# Nanobody design against a ribonuclease P protein component

The target was the ribonuclease P protein component of Candidatus Purcelliella pentastirinorum.

Target sequence: MNFCYSKKYRLLHNFEFKNILFKKNRVITLFFNVFFIYNNLIFPRLGIIISKKVIRLSSDRNRIKRLLRESFRMNKKNIRFIDFVIFPKRILCNLNNNEIFKLLDDLWCRYAINN

Starting nanobody, numbered sequentially like the target: QVQLVESGGGLVQAGGSLRLSCAASGRNVSNYMFGWFRQAPGKEREIVGAITRSIRFAYYADSVRGRVTISRDYAQNTVYLQMNSLKPEDTAVYYCAAYGYVDEDDGEPEGPYVYWGQGTQVTVSS

Computed backbone of the complex, before any changes:
Amino acid sequence: MNFCYSKKYRLLHNFEFKNILFKKNRVITLFFNVFFIYNNLIFPRLGIIISKKVIRLSSDRNRIKRLLRESFRMNKKNIRFIDFVIFPKRILCNLNNNEIFKLLDDLWCRYAINN
Amino acid sequence: QVQLVESGGGLVQAGGSLRLSCAASGRNVSNYMFGWFRQAPGKEREIVGAITRSIRFAYYADSVRGRVTISRDYAQNTVYLQMNSLKPEDTAVYYCAAYGYVDEDDGEPEGPYVYWGQGTQVTVSS
């Protein structure tokens, strides 16, 4: 419980996801697809979508969600006020935890407040 | 639009080395992730490796791990694939790929999300 990120930083409602996904803003990579919108809050938010069709094992899906949330939580003070929806791809499962953190740091640097 | 031109392919003996180059031109190419792919005759195109926009991380497929290194030169907008200890199984056309993005607030135009070069042939003789 103490390792979950706060609800205020989560995309909670289907309409929030739908609104972001219908915008043109996106970053497509080998490891994940990112959809985003600049929000009117004073903090960024994160939504994660992983279907069983993309990543079959629940242990893999849970590990990737945990690493994404932890990386986001550690970086959110330096990220611009953007709502993100991230779709991890299967190849991400081939990376160890440190590699995934390095990859996510690269993503957050793109949207750093001073960038 | 982004254009990618691969070079450096050729014929090499097994155990030899080659360095492939991918010259990238176009708007904001320094902000792109790059990948190297290959396709042998009669086979599906497969990932060789990829390097992040900031070069803090590079991925390599198991079939080439330890034998290849990807690097990039921001001044020349060029991505390299250094291949060592080449095997006949490495014979393929090698393609560079660039992963683009769209940001309406940043003025990035809508375009292909993945750009491909025309490829360069690598042939490893036994």

None of these binders was made or tested, so all structures and binding effects are predictions.

## Round 1: Y59E

Binder Tyr59, in CDR2, rested against target Phe31, Ile91 and Leu95. Predicted binding under Y59E was severely impaired. No reliable pose emerged, probably because a charged carboxylate suited this hydrophobic patch poorly.

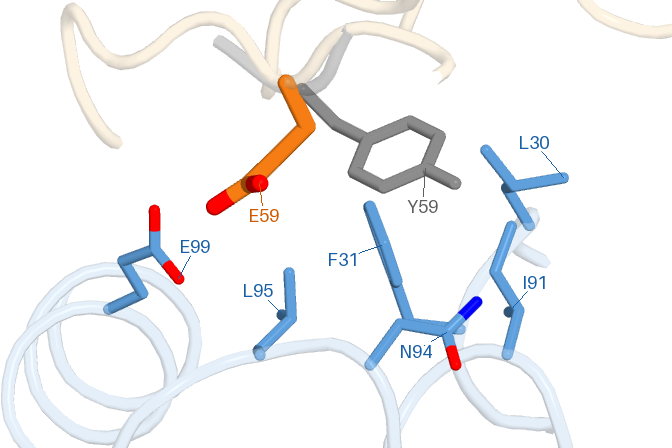
Y59E overlaid on the earlier pose near target Phe31, Ile91 and Leu95, with the old side chain gray, the new one orange and target residues blue. These views use one predicted model apiece and draw its polar contacts as dashes; the text follows the consensus of the predictions, so the two can differ.

## Round 2: N31K, Y59A

Binder Asn31, in CDR1, made a backbone hydrogen bond to target Arg110, while Tyr59 covered the hydrophobic patch. In this model, N31K with Y59A appeared to leave the binder far worse at binding. Its position became uncertain. Alanine may have left the patch uncovered, or lysine may have repelled target Arg110.

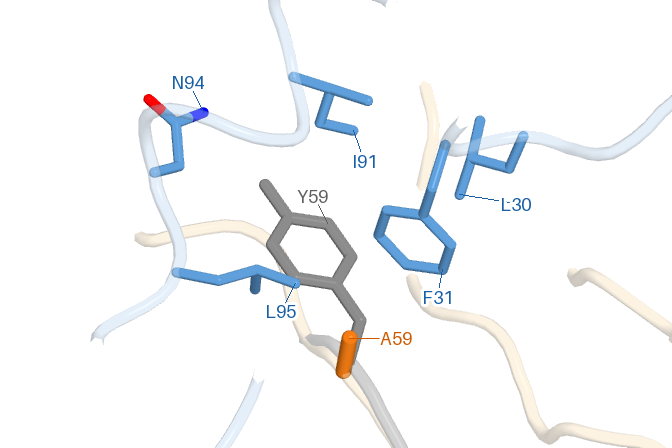
Y59A overlaid on the earlier pose near target Phe31, Ile91 and Leu95.

## Round 3: G100Y, D105Y

In the binder's CDR3, Gly100 grazed target Val27 and Ile28, and Asp105 lay against target Tyr38. With G100Y and D105Y in place, the binder was predicted to underperform the running best by a wide margin. Tyr100 formed a backbone hydrogen bond with target Ile28, but Tyr105 found no lasting partner, and binder Arg53 lost contacts with target Asp106. Two bulky rings may have shifted the loop.

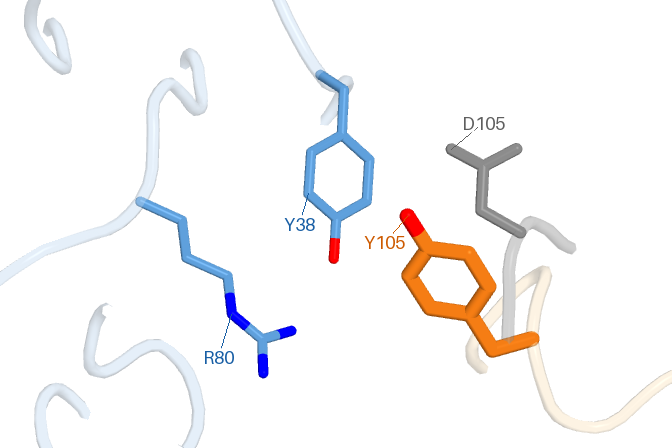
D105Y with target Tyr38 and Arg80.

## Round 4: D103Y, E110Y

In CDR3, binder Asp103 touched target Phe36 and hydrogen-bonded to target Tyr38, while binder Glu110 formed a salt bridge with target Lys24. Modelled binding under D103Y and E110Y was badly impaired. There was no dependable pose. Removing two acids facing a basic protein was a plausible cause.

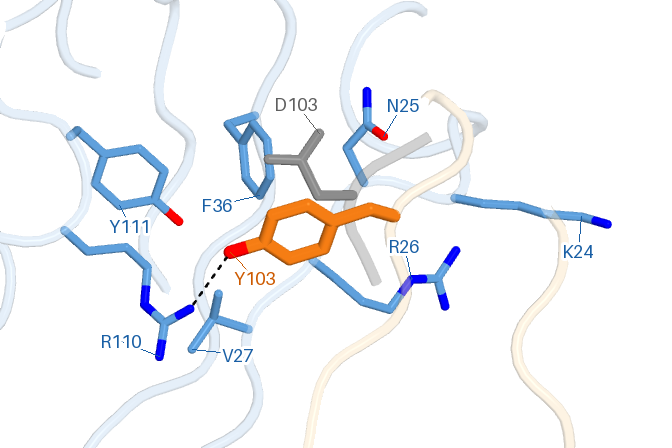
D103Y with target Lys24, Asn25, Arg26 and Phe36.

## Round 5: D103P, D105E

Binder Asp103 and Asp105 both contacted target Tyr38. D103P with D105E appeared to leave the modelled binder much worse at binding. Pro103 only brushed target Asn25, and Glu105 made no persistent contact. Proline could not supply the hydrogen bond to target Tyr38 and may have bent the loop away.

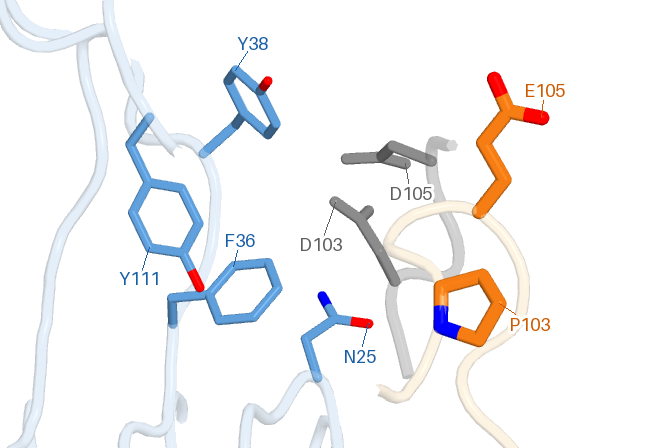
D103P and D105E with target Asn25, Phe36 and Tyr38.

## Round 6: D103L

This mutation replaced only binder Asp103, the partner of target Phe36 and Tyr38. With D103L in place, the binder underperformed the running best in the prediction. Leu103 moved to target Lys24 and made a backbone hydrogen bond with target Arg26. Leucine resembles aspartate in shape, which suggested that the site needed the polar group.

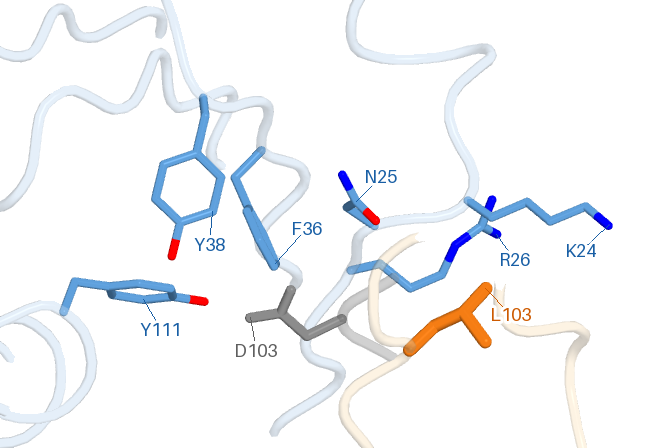
D103L with target Lys24, Arg26, Phe36 and Tyr38.

## Round 7: T52K, F57K, V102T, D103Y

In the binder's CDR2, Thr52 touched target Asp106, and Phe57 lay against target Phe31, Leu95, Glu99 and Leu103. In CDR3, Val102 touched target Lys24 and paired backbones with target Arg26, while Asp103 bonded to target Tyr38. Computed binding under these four mutations was greatly impaired. No clear pose remained. Burying lysine in place of Phe57 was one possible cause among several.

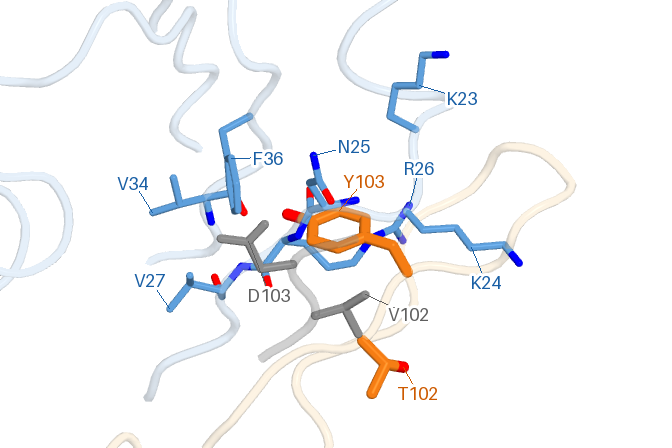
D103Y and V102T overlaid on the earlier pose near target Lys24, Arg26 and Phe36.

## Round 8: V102D

Binder Val102 leaned on target Lys24 and shared a backbone hydrogen bond with target Arg26. In this model, V102D appeared to leave the binder far worse at binding. It could not be placed reliably. Despite the positive charges nearby, aspartate may have been costly to bury, and it generally disfavors strand-like backbone pairing.

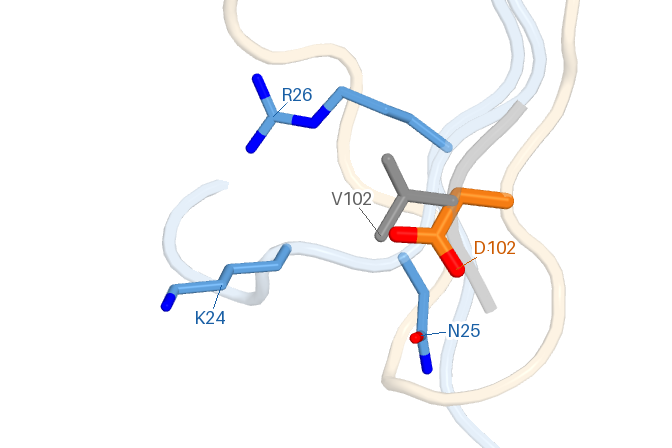
V102D overlaid on the earlier pose near target Lys24, Asn25 and Arg26.

## Round 9: D105E

Binder Asp105 sat against target Tyr38. With D105E alone in place, the binder was predicted to outperform the running best, and it took over that role. Glu105 kept the contact and added a salt bridge to target Arg80, probably thanks to its extra methylene. Elsewhere, binder Arg56 gained packing against the target helix around Asp106, while binder Tyr113 lost a hydrogen bond to target Arg26. The result pointed to proline as the problem in round 5.

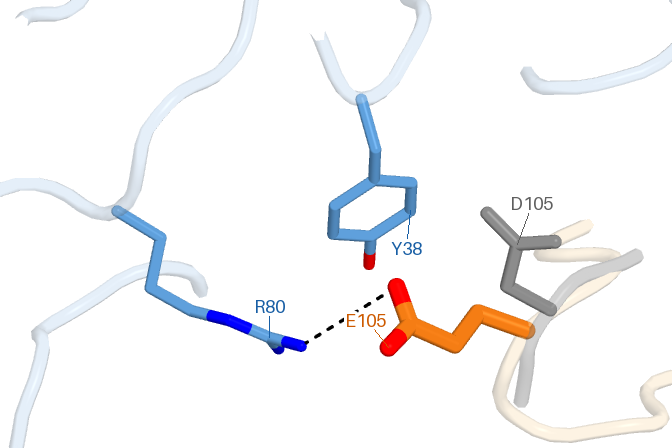
D105E with target Tyr38 and Arg80.

## Round 10: Y113D

Binder Tyr113, late in CDR3, lay across target Arg26 and Ile28. Predicted binding under Y113D was sharply impaired. No trustworthy pose was found. In this sequence context, a possible charge pair with target Arg26 apparently did not make up for the missing ring.

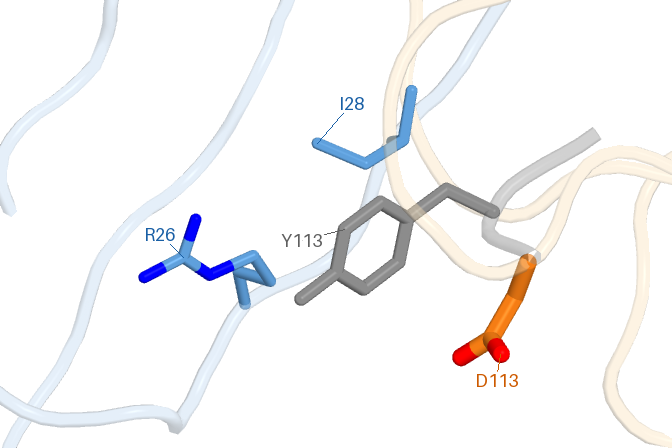
Y113D overlaid on the earlier pose near target Arg26 and Ile28.

## Round 11: F57M, Y59W

Binder Phe57 and Tyr59 together covered target Phe31, Ile91, Leu95 and Leu103. F57M with Y59W appeared to leave the modelled binder much worse at binding. Trp59 kept the tyrosine's partners, but Met57 lost target Leu95, and binder Asp103 let go of target Tyr38. Hydrophobicity alone seemed insufficient, so shape probably mattered too.

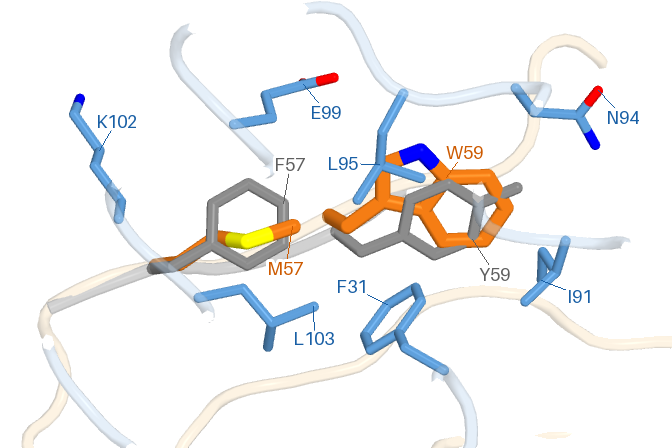
F57M and Y59W with target Phe31, Ile91, Leu95 and Leu103.

## Round 12: M33E, R53W, S54A, E105D

Binder Met33, in CDR1, covered target Thr29, Leu30 and Phe31. In CDR2, Arg53 and Ser54 hydrogen-bonded to target Asp106, with Arg53 close to the like charge of target Arg110. Binder Glu105 paired with target Arg80. With all four mutations in place, the binder was predicted to fall far short of the running best.

Glu33 formed a salt bridge with target Arg110, but it left target Leu30 and Phe31 and approached the negative target Asp106. Trp53 and Ala54 touched target Cys109, although Ala54 lacked serine's side-chain hydrogen bond. Asp105 had no stable partner, and binder Asp103 lost its bond to target Tyr38. These losses probably outweighed the gains.

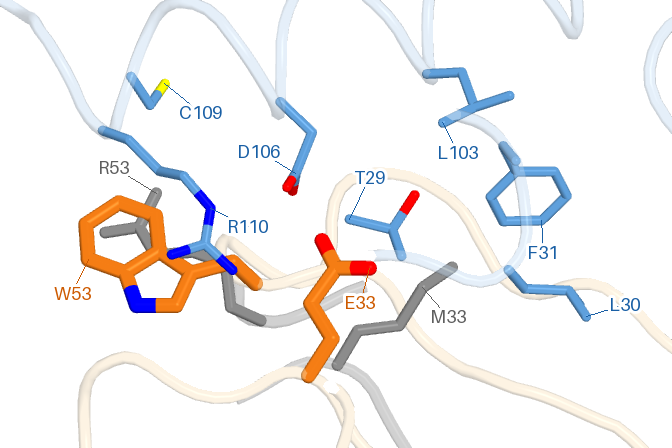
M33E and R53W with target Thr29, Phe31, Asp106 and Arg110.

## Round 13: R53W, F57Y, G111E, Y113D

Binder Arg53 sat beside target Arg110, and Phe57 covered the patch around target Phe31. In CDR3, Gly111 had no lasting contact, and Tyr113 lay on target Arg26 and Ile28. Computed binding under these four mutations was improved, giving a new running best.

Trp53 removed the like-charge pairing and spread over target Val27, Thr29, Asp106, Leu107 and Arg110. Tyr57 hydrogen-bonded to target Glu99 but lost target Lys102 and Leu103. Glu111 made a backbone hydrogen bond to target Arg26, and Asp113 formed a salt bridge with that arginine while still touching target Ile28. No single mutation could be credited. Y113D had fared badly alone, so its effect evidently depended on the accompanying changes.

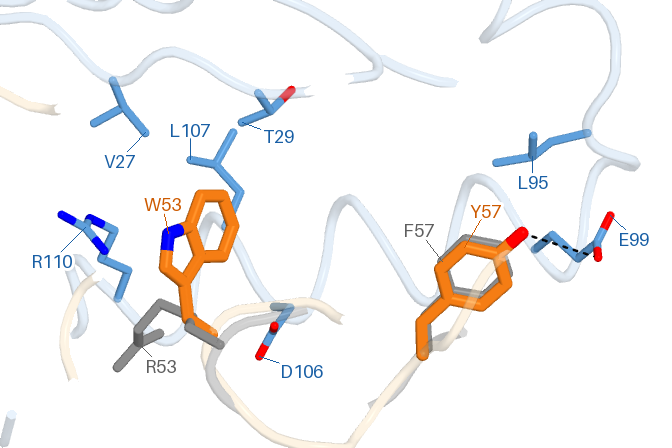
F57Y and R53W with target Val27, Thr29, Glu99 and Arg110.

## Round 14: V102Y

Binder Val102 now touched target Lys24, Asn25 and Arg26. In this model, V102Y appeared to leave the binder about as good at binding as before, and it was not carried forward. Tyr102 retained the packing on target Lys24 and the backbone bond with target Arg26. That bond, supported by an uncharged side chain, probably mattered more than size.

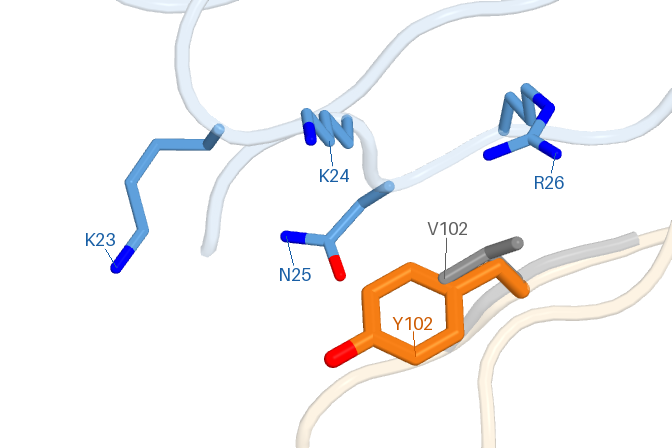
V102Y with target Lys24, Asn25 and Arg26.

## Round 15: Y57G, Y59E

Binder Tyr57 and Tyr59 covered target Leu30, Phe31, Ile91 and Leu95, with Tyr57 also bonded to target Glu99. With Y57G and Y59E in place, the binder heavily underperformed the running best in the prediction. It had no well-defined pose, likely because both rings were gone from the hydrophobic patch.

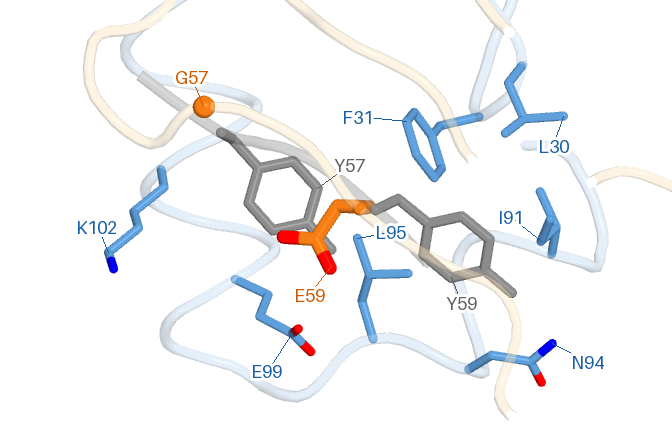
Y59E and Y57G overlaid on the earlier pose near target Phe31, Ile91, Leu95 and Glu99.

## Round 16: Y57F, P112T

Binder Tyr57 hydrogen-bonded to target Glu99, while Pro112, in CDR3, only skimmed target Arg26. Predicted binding under Y57F and P112T was improved, and both were kept. Phe57 gave up the hydrogen bond but regained target Lys102 and Leu103, and binder Arg56 formed a salt bridge with target Asp106. Thr112 made no regular contact. Better ring packing or a freer loop could have explained the gain.

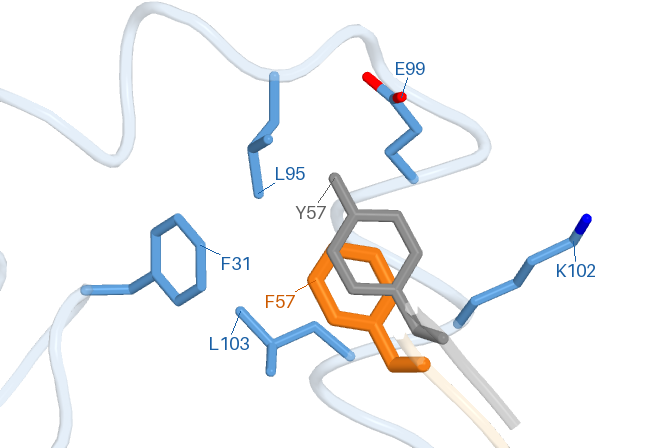
Y57F with target Phe31, Leu95, Glu99, Lys102 and Leu103.

## Final design

The round 16 design was the best overall, carrying R53W, D105E, G111E, P112T and Y113D. It was predicted to bind far better than the starting nanobody, with a confidently modelled interface.

Final sequence: QVQLVESGGGLVQAGGSLRLSCAASGRNVSNYMFGWFRQAPGKEREIVGAITWSIRFAYYADSVRGRVTISRDYAQNTVYLQMNSLKPEDTAVYYCAAYGYVDEEDGEPEETDVYWGQGTQVTVSS

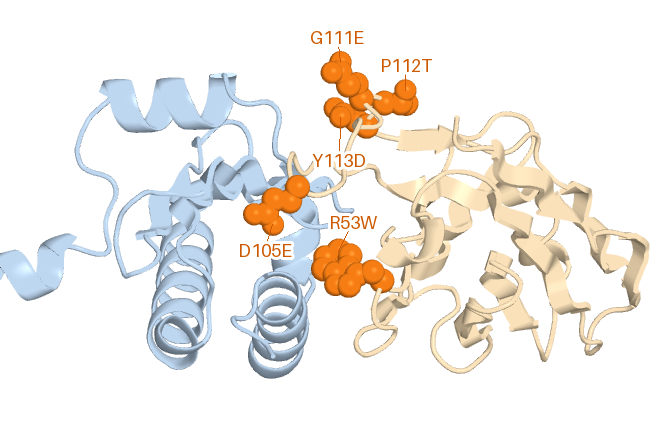
The final complex, with the target pale blue, the binder pale orange and side chains that differ from the start as orange spheres.

## What the predictions favored

The predictions favored binder Phe57 and Tyr59, supported by Met33, over the hydrophobic patch of target Leu30, Phe31, Ile91, Leu95 and Leu103. Variants with charged or tiny residues there fared badly, as did the methionine and tryptophan pair. Nearby, the best design placed Trp53 against target Arg110 and surrounded target Asp106 with the polar binder residues Thr52, Ser54 and Arg56.

In CDR3, the models favored backbone pairing from binder Gly100 and residue 102 to target Ile28 and Arg26. Valine or tyrosine suited position 102, whereas aspartate did not. Binder Asp103 was best left bonded to target Tyr38, and position 105 favored glutamate, long enough to reach target Arg80. Binder Glu104, Glu111 and Asp113 met target Lys23, Lys24 and Arg26, respectively, though Asp113 succeeded only alongside other mutations. Overall, the predictions favored acids that reached exposed positive charges without disturbing the hydrophobic packing or backbone pairing.